# Fitting a minibinder to a nitroreductase

How does a small protein grip a surface made largely of loops? This site, on a nitroreductase family protein from unclassified Lentisphaerota, mixes small hydrophobic side chains, exposed backbone and positive charges, each calling for different chemistry. Every structure and binding effect here is computed, with none measured.

Target sequence: MKALQALTERRTIRLFQQRPVADADLATVINAARVTSCASNLQPLRYIAIRTQPLVDQVLAETAWAALVAPKRTPVPGKTAPAAFIAVIAPADAKPITYADAGAAIQSMQTAAWTLGLGCCWIGSLKRENLQKLLNLTPEKQTLFLLAIGYPAEQPVSEDVAGDASIAYYLDDANRLHVPKIRLEDLVDWR

The starting binder has 65 residues, forming two helices and a looping tail: MLTEEEEDEAIELIEEANSRLQDMIQYVRKNGGNSELIRKLRKAQYALAKIYSMFYDGGEYIDFD

Co-folded model of the target and the binder:
């Protein structure tokens, strides 16, 4: 799959086949994060690959998904759970610029995963104290974000909307998620 | 302050309310959809989503689409 195609066609996936992801594929995905842009090349981020079923289910219990349609896009253990999570680890005193680094890393991982036929969900709402314990993190570290990863069990679509239209994502009658994206002409000021 | 078990029950109740609100939005759309009513129901949907997210660190930003 060409890079431009992956960047424009990738959708967040929240329901997954109960099919494992190979360690080599997880490594390929994380390697995309390793080499992406980061502030002053400081590389403050670390990654925990979580892929054993008991731990995946425990981590899943500490996450929230797609609030506007919850719980219809909340994975269920044994039915729609992701195959793995990648925890994005930063210093406990992470600066705003570290969050920009995390954004670059996660988008690189999501794009790389898509080229391998994998879907991801980037999760920001976490029970962080529970994750601290579950992942046995030392006090100077924190989980900034989780990236859920697995083979897709849904086919969400984006749809172009005017800049003043509703941007609320929603489920149609076929249980397909629609994600409105403001059309390009309403985001760009050409100078 | 709610206990963890009380929070889990509250989350479940919020999810039930959210499902009914989604059903109501769908019903109005299928039956000739009043745009003003849809707009007000969407405001309620966002408010409920905000309450839901209060049970997790990260505030209003549950996941990224």
């Amino acid at each position: 799959m060409k890079a431009l195609q992956a960047l424009t066609e990738r959708r967040t996936i929240r329901l997954f086949q109960q099919r494992p992801v190979a360690d080599a594929d997880l490594a390929t995905v994380i390697n995309a994060a390793r080499v992406t842009s980061c502030a002053s090349n400081l590389q403050p981020l670390r990654y925990i690959a979580i892929r054993t079923q008991p731990l995946v289910d425990q981590v899943l219990a500490e996450t929230a998904w797609a609030a506007l349609v919850a719980p219809k896009r909340t994975p269920v253990p044994g039915k729609t759970a992701p195959a793995a999570f990648i925890a994005v680890i930063a210093p406990a005193d992470a600066k705003p610029i570290t969050y920009a680094d995390a954004g670059a890393a996660i988008q690189s991982m999501q794009t790389a995963a898509w080229t391998l036929g994998l879907g991801c969900c980037w999760i920001g709402s976490l029970k962080r104290e529970n994750l601290q314990k579950l992942l046995n993190l030392t006090p100077e570290k924190q989980t900034l974000f989780l990236l859920a990863i697995g083979y897709p069990a849904e086919q969400p679509v984006s749809e172009d909307v005017a800049g003043d239209a509703s941007i609320a994502y929603y489920l149609d009658d076929a249980n397909r998620l629609h994600v409105p994206k403001i059309r390009l002409e309403d985001l760009v000021d050409w100078r | 302050m709610l206990t963890e078990e009380e929070e889990d029950e509250a989350i479940e109740l919020i999810e039930e309310a959210n499902s009914r609100l989604q059903d109501m939005i769908q019903y109005v759309r299928k039956n000739g959809g009043n745009s003003e009513l849809i707009r007000k129901l969407r405001k309620a949907q966002y408010a409920l989503a905000k309450i839901y997210s209060m049970f997790y660190d990260g505030g209003e930003y549950i996941d990224f689409d």

Each step edits the best binder so far, called the reference. Edited residues always belong to the binder.

## Gln22 to Met, Gln26 to Ile, Gly32 to Ser, Gln45 to Asn

In the first helix, Gln22 and Gln26 hydrogen-bond to the target's Ala70 backbone and Asp173, respectively. Gln45, in the second, bonds to its Leu68 backbone, while loop residue Gly32 has no steady contact. Hypothetically, would these edits leave the binder worse at holding the target, or better?

Neither, by prediction, so the reference stays. Met22 packs against the target's Val69 and Lys72, Ile26 loses its bond, Asn45 keeps its own and Ser32 remains free. New packing may offset the lost bonds.

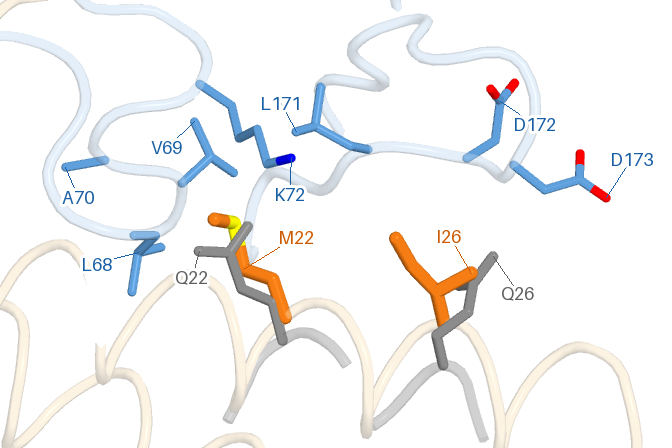
Gln22 to Met and Gln26 to Ile near target Val69, Lys72 and Asp173, with old side chains gray, new ones orange and target residues blue. Here and below, any dashes link polar atoms that lie close in one sampled model; the description keeps to bonds found in a majority of the models.

## Glu7 to Leu, Gln22 to Lys, Asp23 to Met, Ala49 to Phe

Glu7 and Asp23 graze the target's Lys127 and Lys72, Gln22 bonds to its Ala70, and Ala49, in the second helix, rests on its Ala67. Are these edits worth keeping?

No, predicted binding declines sharply. No reliable bound arrangement emerges, so contacts cannot tell us why. Phenylalanine may be too bulky, or the added positive charge unwelcome near lysines.

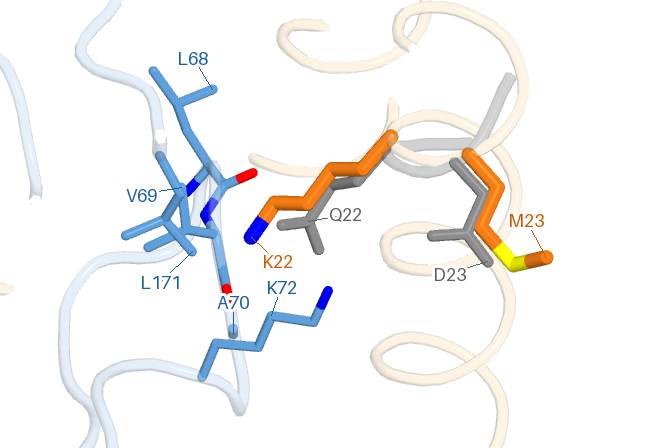
Gln22 to Lys and Asp23 to Met, laid onto the reference's pose, near target Val69, Ala70 and Lys72.

## Glu7 to Lys, Asp23 to Asn, Tyr61 to Glu, Ile62 to Val

Glu7 and Asp23 sit at the fringe. In the tail, Tyr61 bonds through its backbone to the target's Ser125, and Ile62 packs on its Ala64, Trp65, Ala67 and Ser125. After these edits, how well does the binder bind?

Probably less well, the prediction says. Val62 preserves isoleucine's contacts, but the other three have no steady partner. Losing the backbone bonds at binder position 61 may loosen the tail.

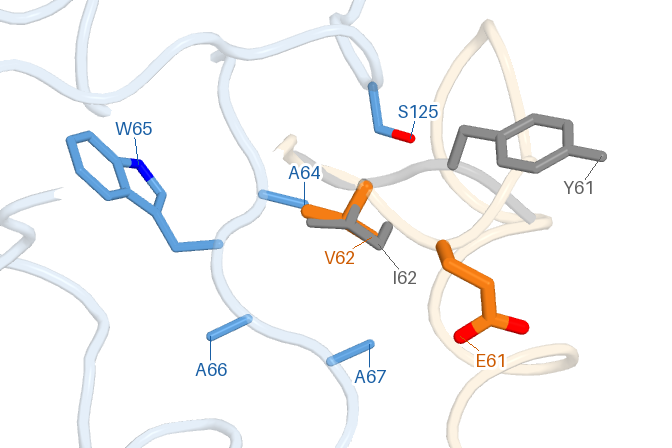
Ile62 to Val and Tyr61 to Glu beside target Ala64, Trp65 and Ser125.

## Gln45 to Met, Tyr52 to Phe, Gly58 to Pro, Tyr61 to Arg

Gln45 holds the target's Leu68, and Tyr52, further along the second helix, covers its Ala67 and Ala70. In the tail, Gly58 brushes the target and Tyr61 bonds to its Ser125. Do these edits weaken the hold?

Yes, the predicted hold is greatly reduced, and the binder finds no convincing placement. Proline could distort the tail, but no single edit can be blamed.

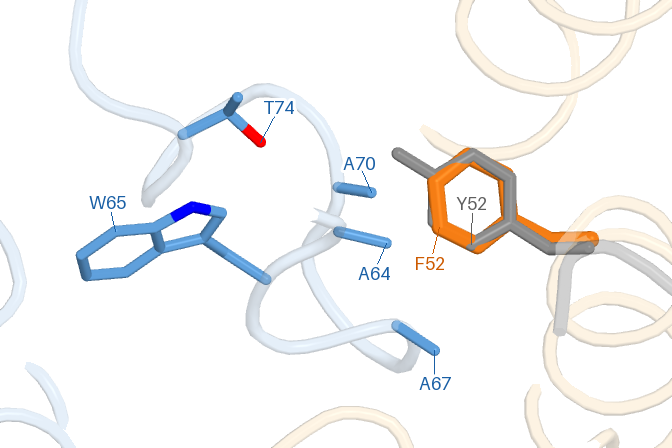
Tyr52 to Phe near target Ala64, Ala67 and Ala70.

## Asn18 to Leu, Gln22 to Thr, Ser53 to Tyr, Ile62 to Gly

Asn18 and Gln22 bond to backbone in the target's Ala67 to Ala70 stretch. Ser53, in the second helix, has no steady contact, while Ile62 packs around the target's Ala64. Do these edits compromise recognition?

No, predicted recognition improves, and all four enter the reference. Tyr53 packs on the target's Ala64, Ala67 and Ser125, all formerly touched by Ile62, and bonds to the Ala67 backbone. Gly62 keeps its backbone bonds, Thr22 bonds to the target's Leu68, and Leu18 makes little contact. Glycine plausibly makes room for the ring, though neither edit is tested alone.

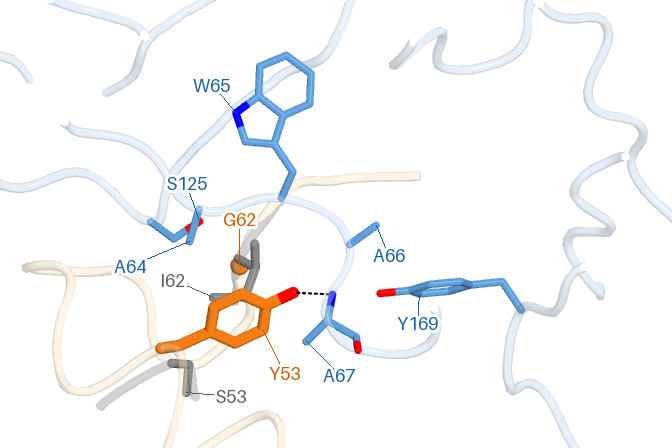
Ile62 to Gly and Ser53 to Tyr beside target Ala64, Ala67 and Ser125.

## Gln45 to Val, Tyr53 to Asn

Gln45 bonds to the target's Leu68, and Tyr53 covers its Ala64, Ala67 and Ser125. With this pair, would the binder be worse at gripping the target, or better?

Worse, in the model. Val45 packs without the bond, and Asn53 scarcely reaches the target. With glycine at binder position 62, the smaller side chain probably leaves that patch uncovered.

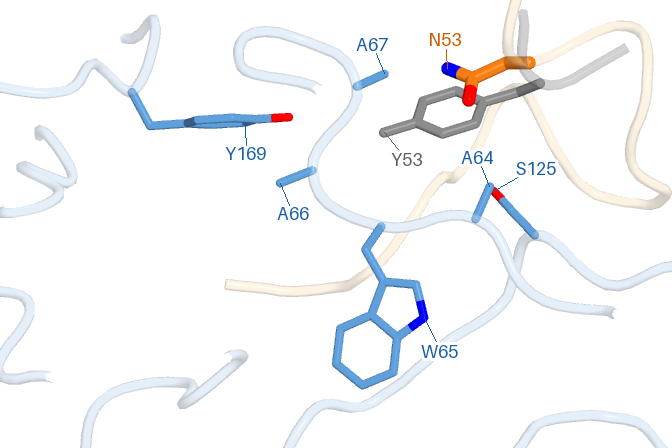
Tyr53 to Asn near target Ala64, Ala67 and Ser125.

## Arg42 to Gln, Asp63 to His

Arg42, in the second helix, leans on the target's Ala168. The tail's Asp63 forms a salt bridge with its Arg14. Is this pair worth adopting?

No, computed binding declines. Gln42 bonds to the target's Ser166. His63 retains the packing but offers Arg14 only a hydrogen bond, suggesting that the negative charge matters.

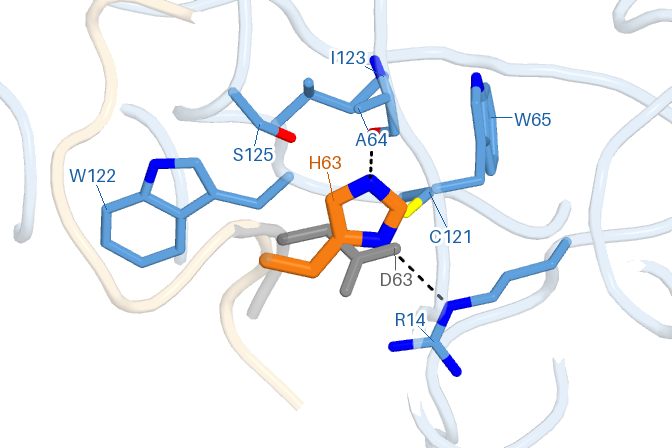
Asp63 to His among target Arg14, Trp65, Cys121 and Ile123.

## Gln45 to Asn, Tyr52 to Phe, Tyr53 to Val, Tyr56 to Phe

Gln45 holds the target's Leu68, and Tyr52 and Tyr53 share its Ala64 and Ala67. The tail's Tyr56 lies between two target stretches, Glu62 to Ala64 and Ser125 to Lys127. How well does the edited binder bind?

Probably far less well, as modelled. Asn45 keeps its bond and the phenylalanines keep most of the packing, but Val53 hardly touches anything. Losing that ring is again a likely contributor.

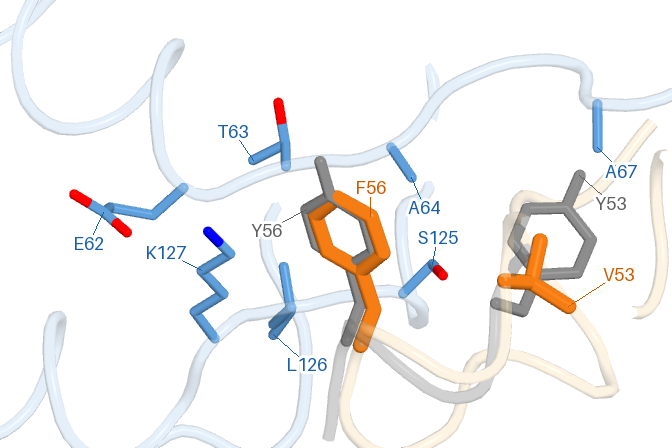
Tyr56 to Phe and Tyr53 to Val near target Ala64, Ala67 and Ser125.

## Arg42 to Trp, Asp57 to Gln

Arg42 rests on the target's Ala168, and the tail's Asp57 lies against its Arg128. Do these edits loosen the hold?

Yes, the predicted hold is reduced. Trp42 adds packing on the target's Ile167, and Gln57 bonds to Arg128 through its own backbone. These contacts do not readily explain the decline.

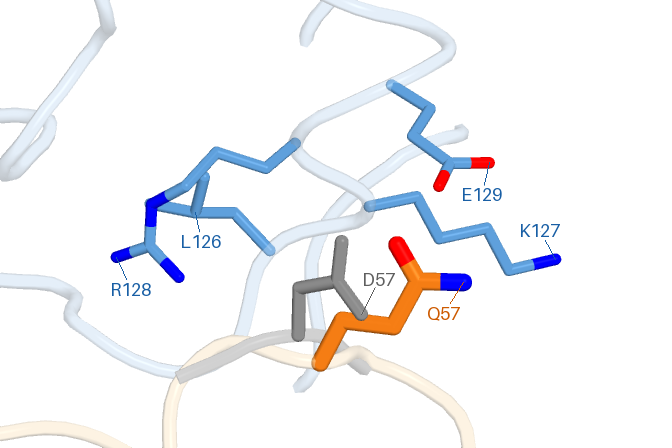
Asp57 to Gln near target Leu126, Lys127 and Arg128.

## Leu18 to Gln, Tyr46 to Ala, Tyr53 to Glu, Gly62 to Val

Leu18 grazes the target's Ala67, and Tyr46, in the second helix, packs on its Leu68 and Ala168. Tyr53 covers the patch around its Ala64, and Gly62 bonds to its Gly124 and Ser125. Is recognition compromised?

Yes, severely, by prediction. Gln18 gains a backbone bond and Val62 restores tail packing, but Ala46 nearly loses contact and Glu53 touches only the target's Ala67. The gains apparently cannot replace two aromatic rings.

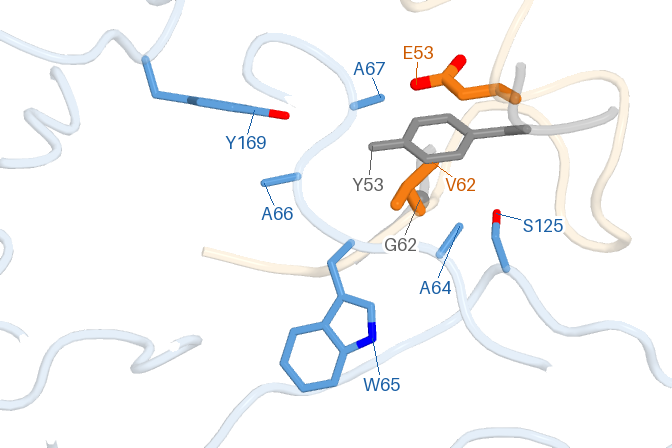
Gly62 to Val and Tyr53 to Glu beside target Ala64, Trp65 and Ala67.

## Arg42 to Lys, Tyr46 to Leu, Tyr56 to Ser, Phe64 to Trp

Arg42 and Tyr46 share the target's Ala168, Tyr56 spans two target stretches, and the tail's Phe64 packs on its Trp122 and Phe145. Would this version be a worse partner for the target, or a better one?

Much worse, the model predicts. Trp64 keeps its contacts, but Lys42 barely reaches, Leu46 disengages and Ser56 touches only the target's Ser125 and Leu126. Lost tyrosine surface is the likely cost.

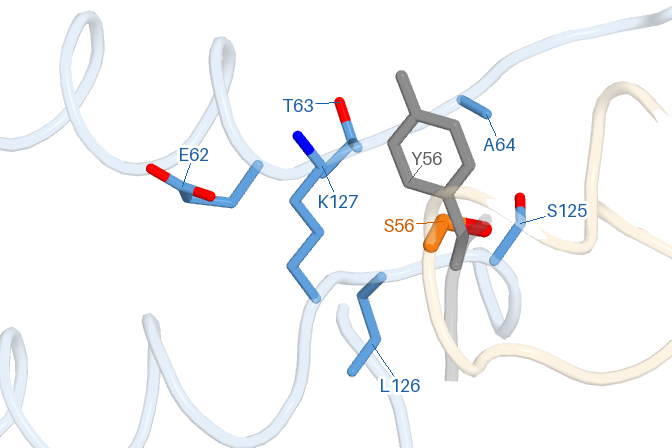
Tyr56 to Ser between target Glu62 to Ala64 and Ser125 to Lys127.

## Tyr52 to Leu, Tyr56 to Phe

Tyr52 covers the target's Ala64 and Ala67, and Tyr56 reaches from its Glu62 to its Lys127. Are these edits worth keeping?

No, predicted binding declines. Phe56 preserves the packing, whereas Leu52 only brushes the target's Ala67. That points toward the lost ring, although Tyr56's hydroxyl may also matter.

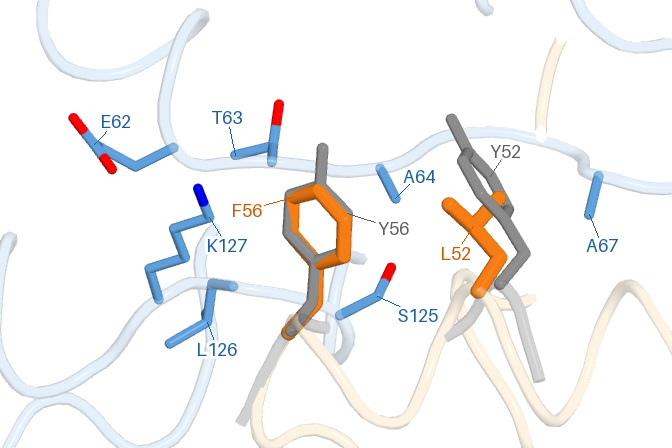
Tyr56 to Phe and Tyr52 to Leu near target Ala64, Ala67 and Ser125.

## Glu15 to Met, Gln45 to Asn

Glu15, in the first helix, skims the target's Ala70, while Gln45 packs on and bonds to its Leu68. How well does the binder bind after this pair?

Probably better, by prediction, and both edits join the reference. Met15 packs on the target's Ala70 and Pro71, and the binder's Leu18, Ser19 and Thr22 gain packing along that loop. Asn45 keeps only its packing, so the benefit plausibly comes from methionine meeting a nonpolar surface.

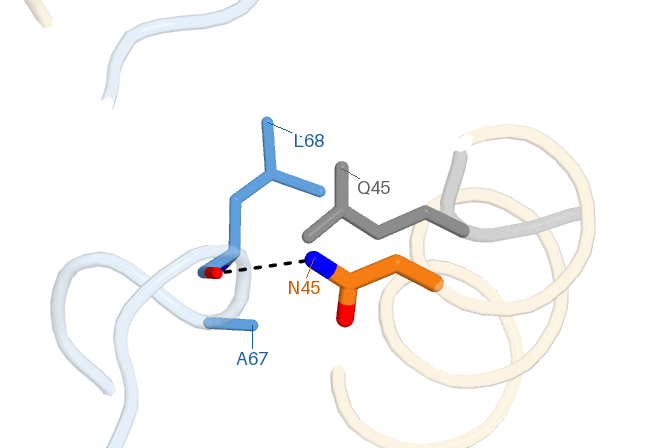
Gln45 to Asn beside target Ala67 and Leu68.

## Ala49 to Tyr, Asp57 to Gln

Ala49 sits against the target's Ala67, and Asp57 bonds to its Leu126 and Arg128. Do these edits reduce the hold?

Yes, the computed hold is far weaker. Tyr49 also reaches the target's Leu68, but Gln57 loses the Arg128 bonds. Both designs with a ring at binder position 49 fare very poorly, hinting at crowding, though neither isolates it.

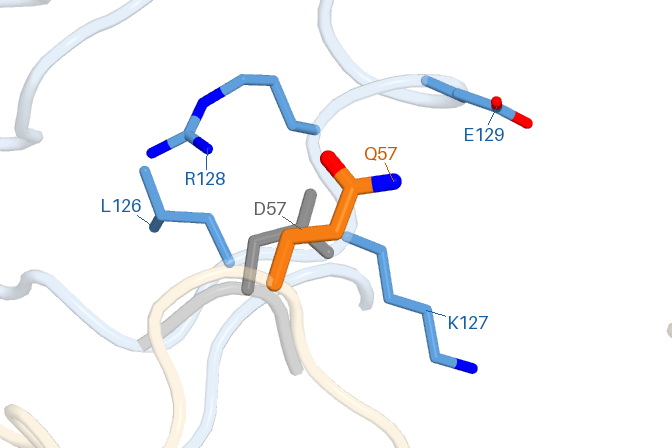
Asp57 to Gln beside target Leu126 and Arg128.

## Gln26 to Ile, Asp57 to Asn

Gln26 packs on the target's Leu171, and Asp57 bonds to its Leu126 and Arg128. Does this pair compromise recognition?

No, predicted recognition improves, and both edits are kept. Ile26 makes only glancing contact, while Asn57 bonds to the target's Leu126 and Arg128. Asparagine preserves aspartate's length, which may suit this spot better than glutamine's, but the contacts leave the gain itself unexplained.

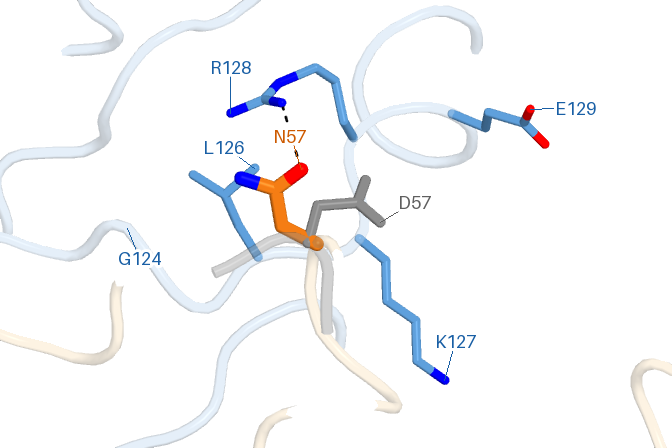
Asp57 to Asn near target Gly124, Leu126 and Arg128.

## What this target wants

The best design carries Met15, Leu18, Thr22, Ile26, Asn45, Tyr53, Asn57 and Gly62. It is predicted to bind far better than the start, with a confidently modelled interface.

Final sequence: MLTEEEEDEAIELIMEALSRLTDMIIYVRKNGGNSELIRKLRKANYALAKIYYMFYNGGEYGDFD

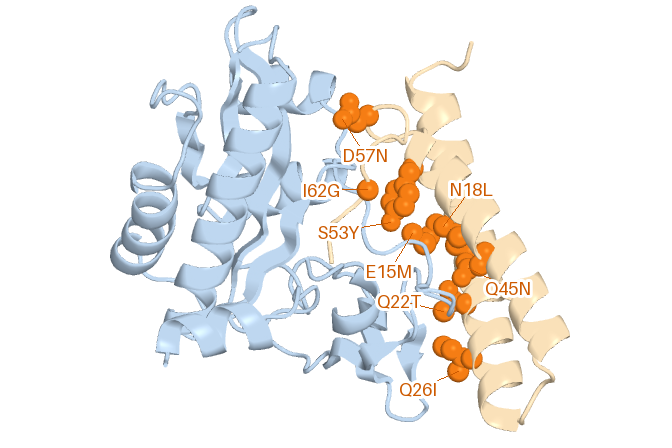
The final complex, with the target pale blue, the binder pale orange and side chains that differ from the start as orange spheres.

The predictions favor tyrosines at binder positions 46, 52, 53 and 56, covering the target's loops, with Gly62 bonding through its backbone and probably leaving room for Tyr53. They favor nonpolar Met15 against the target's Ala70 and Pro71, and a short polar residue at binder position 57. The tail's Asp63 and Asp65 pair with the target's arginines, Arg14 for both and Arg11 for Asp65, while aromatic Phe64 packs on its Trp122 and Phe145. Asp65 is never varied, so its value is inferred from contacts alone.

Most evidence comes from grouped edits, but the predictions argue against shrinking those tyrosines, placing a ring at binder position 49, lengthening residue 57 to glutamine or removing the charge from Asp63.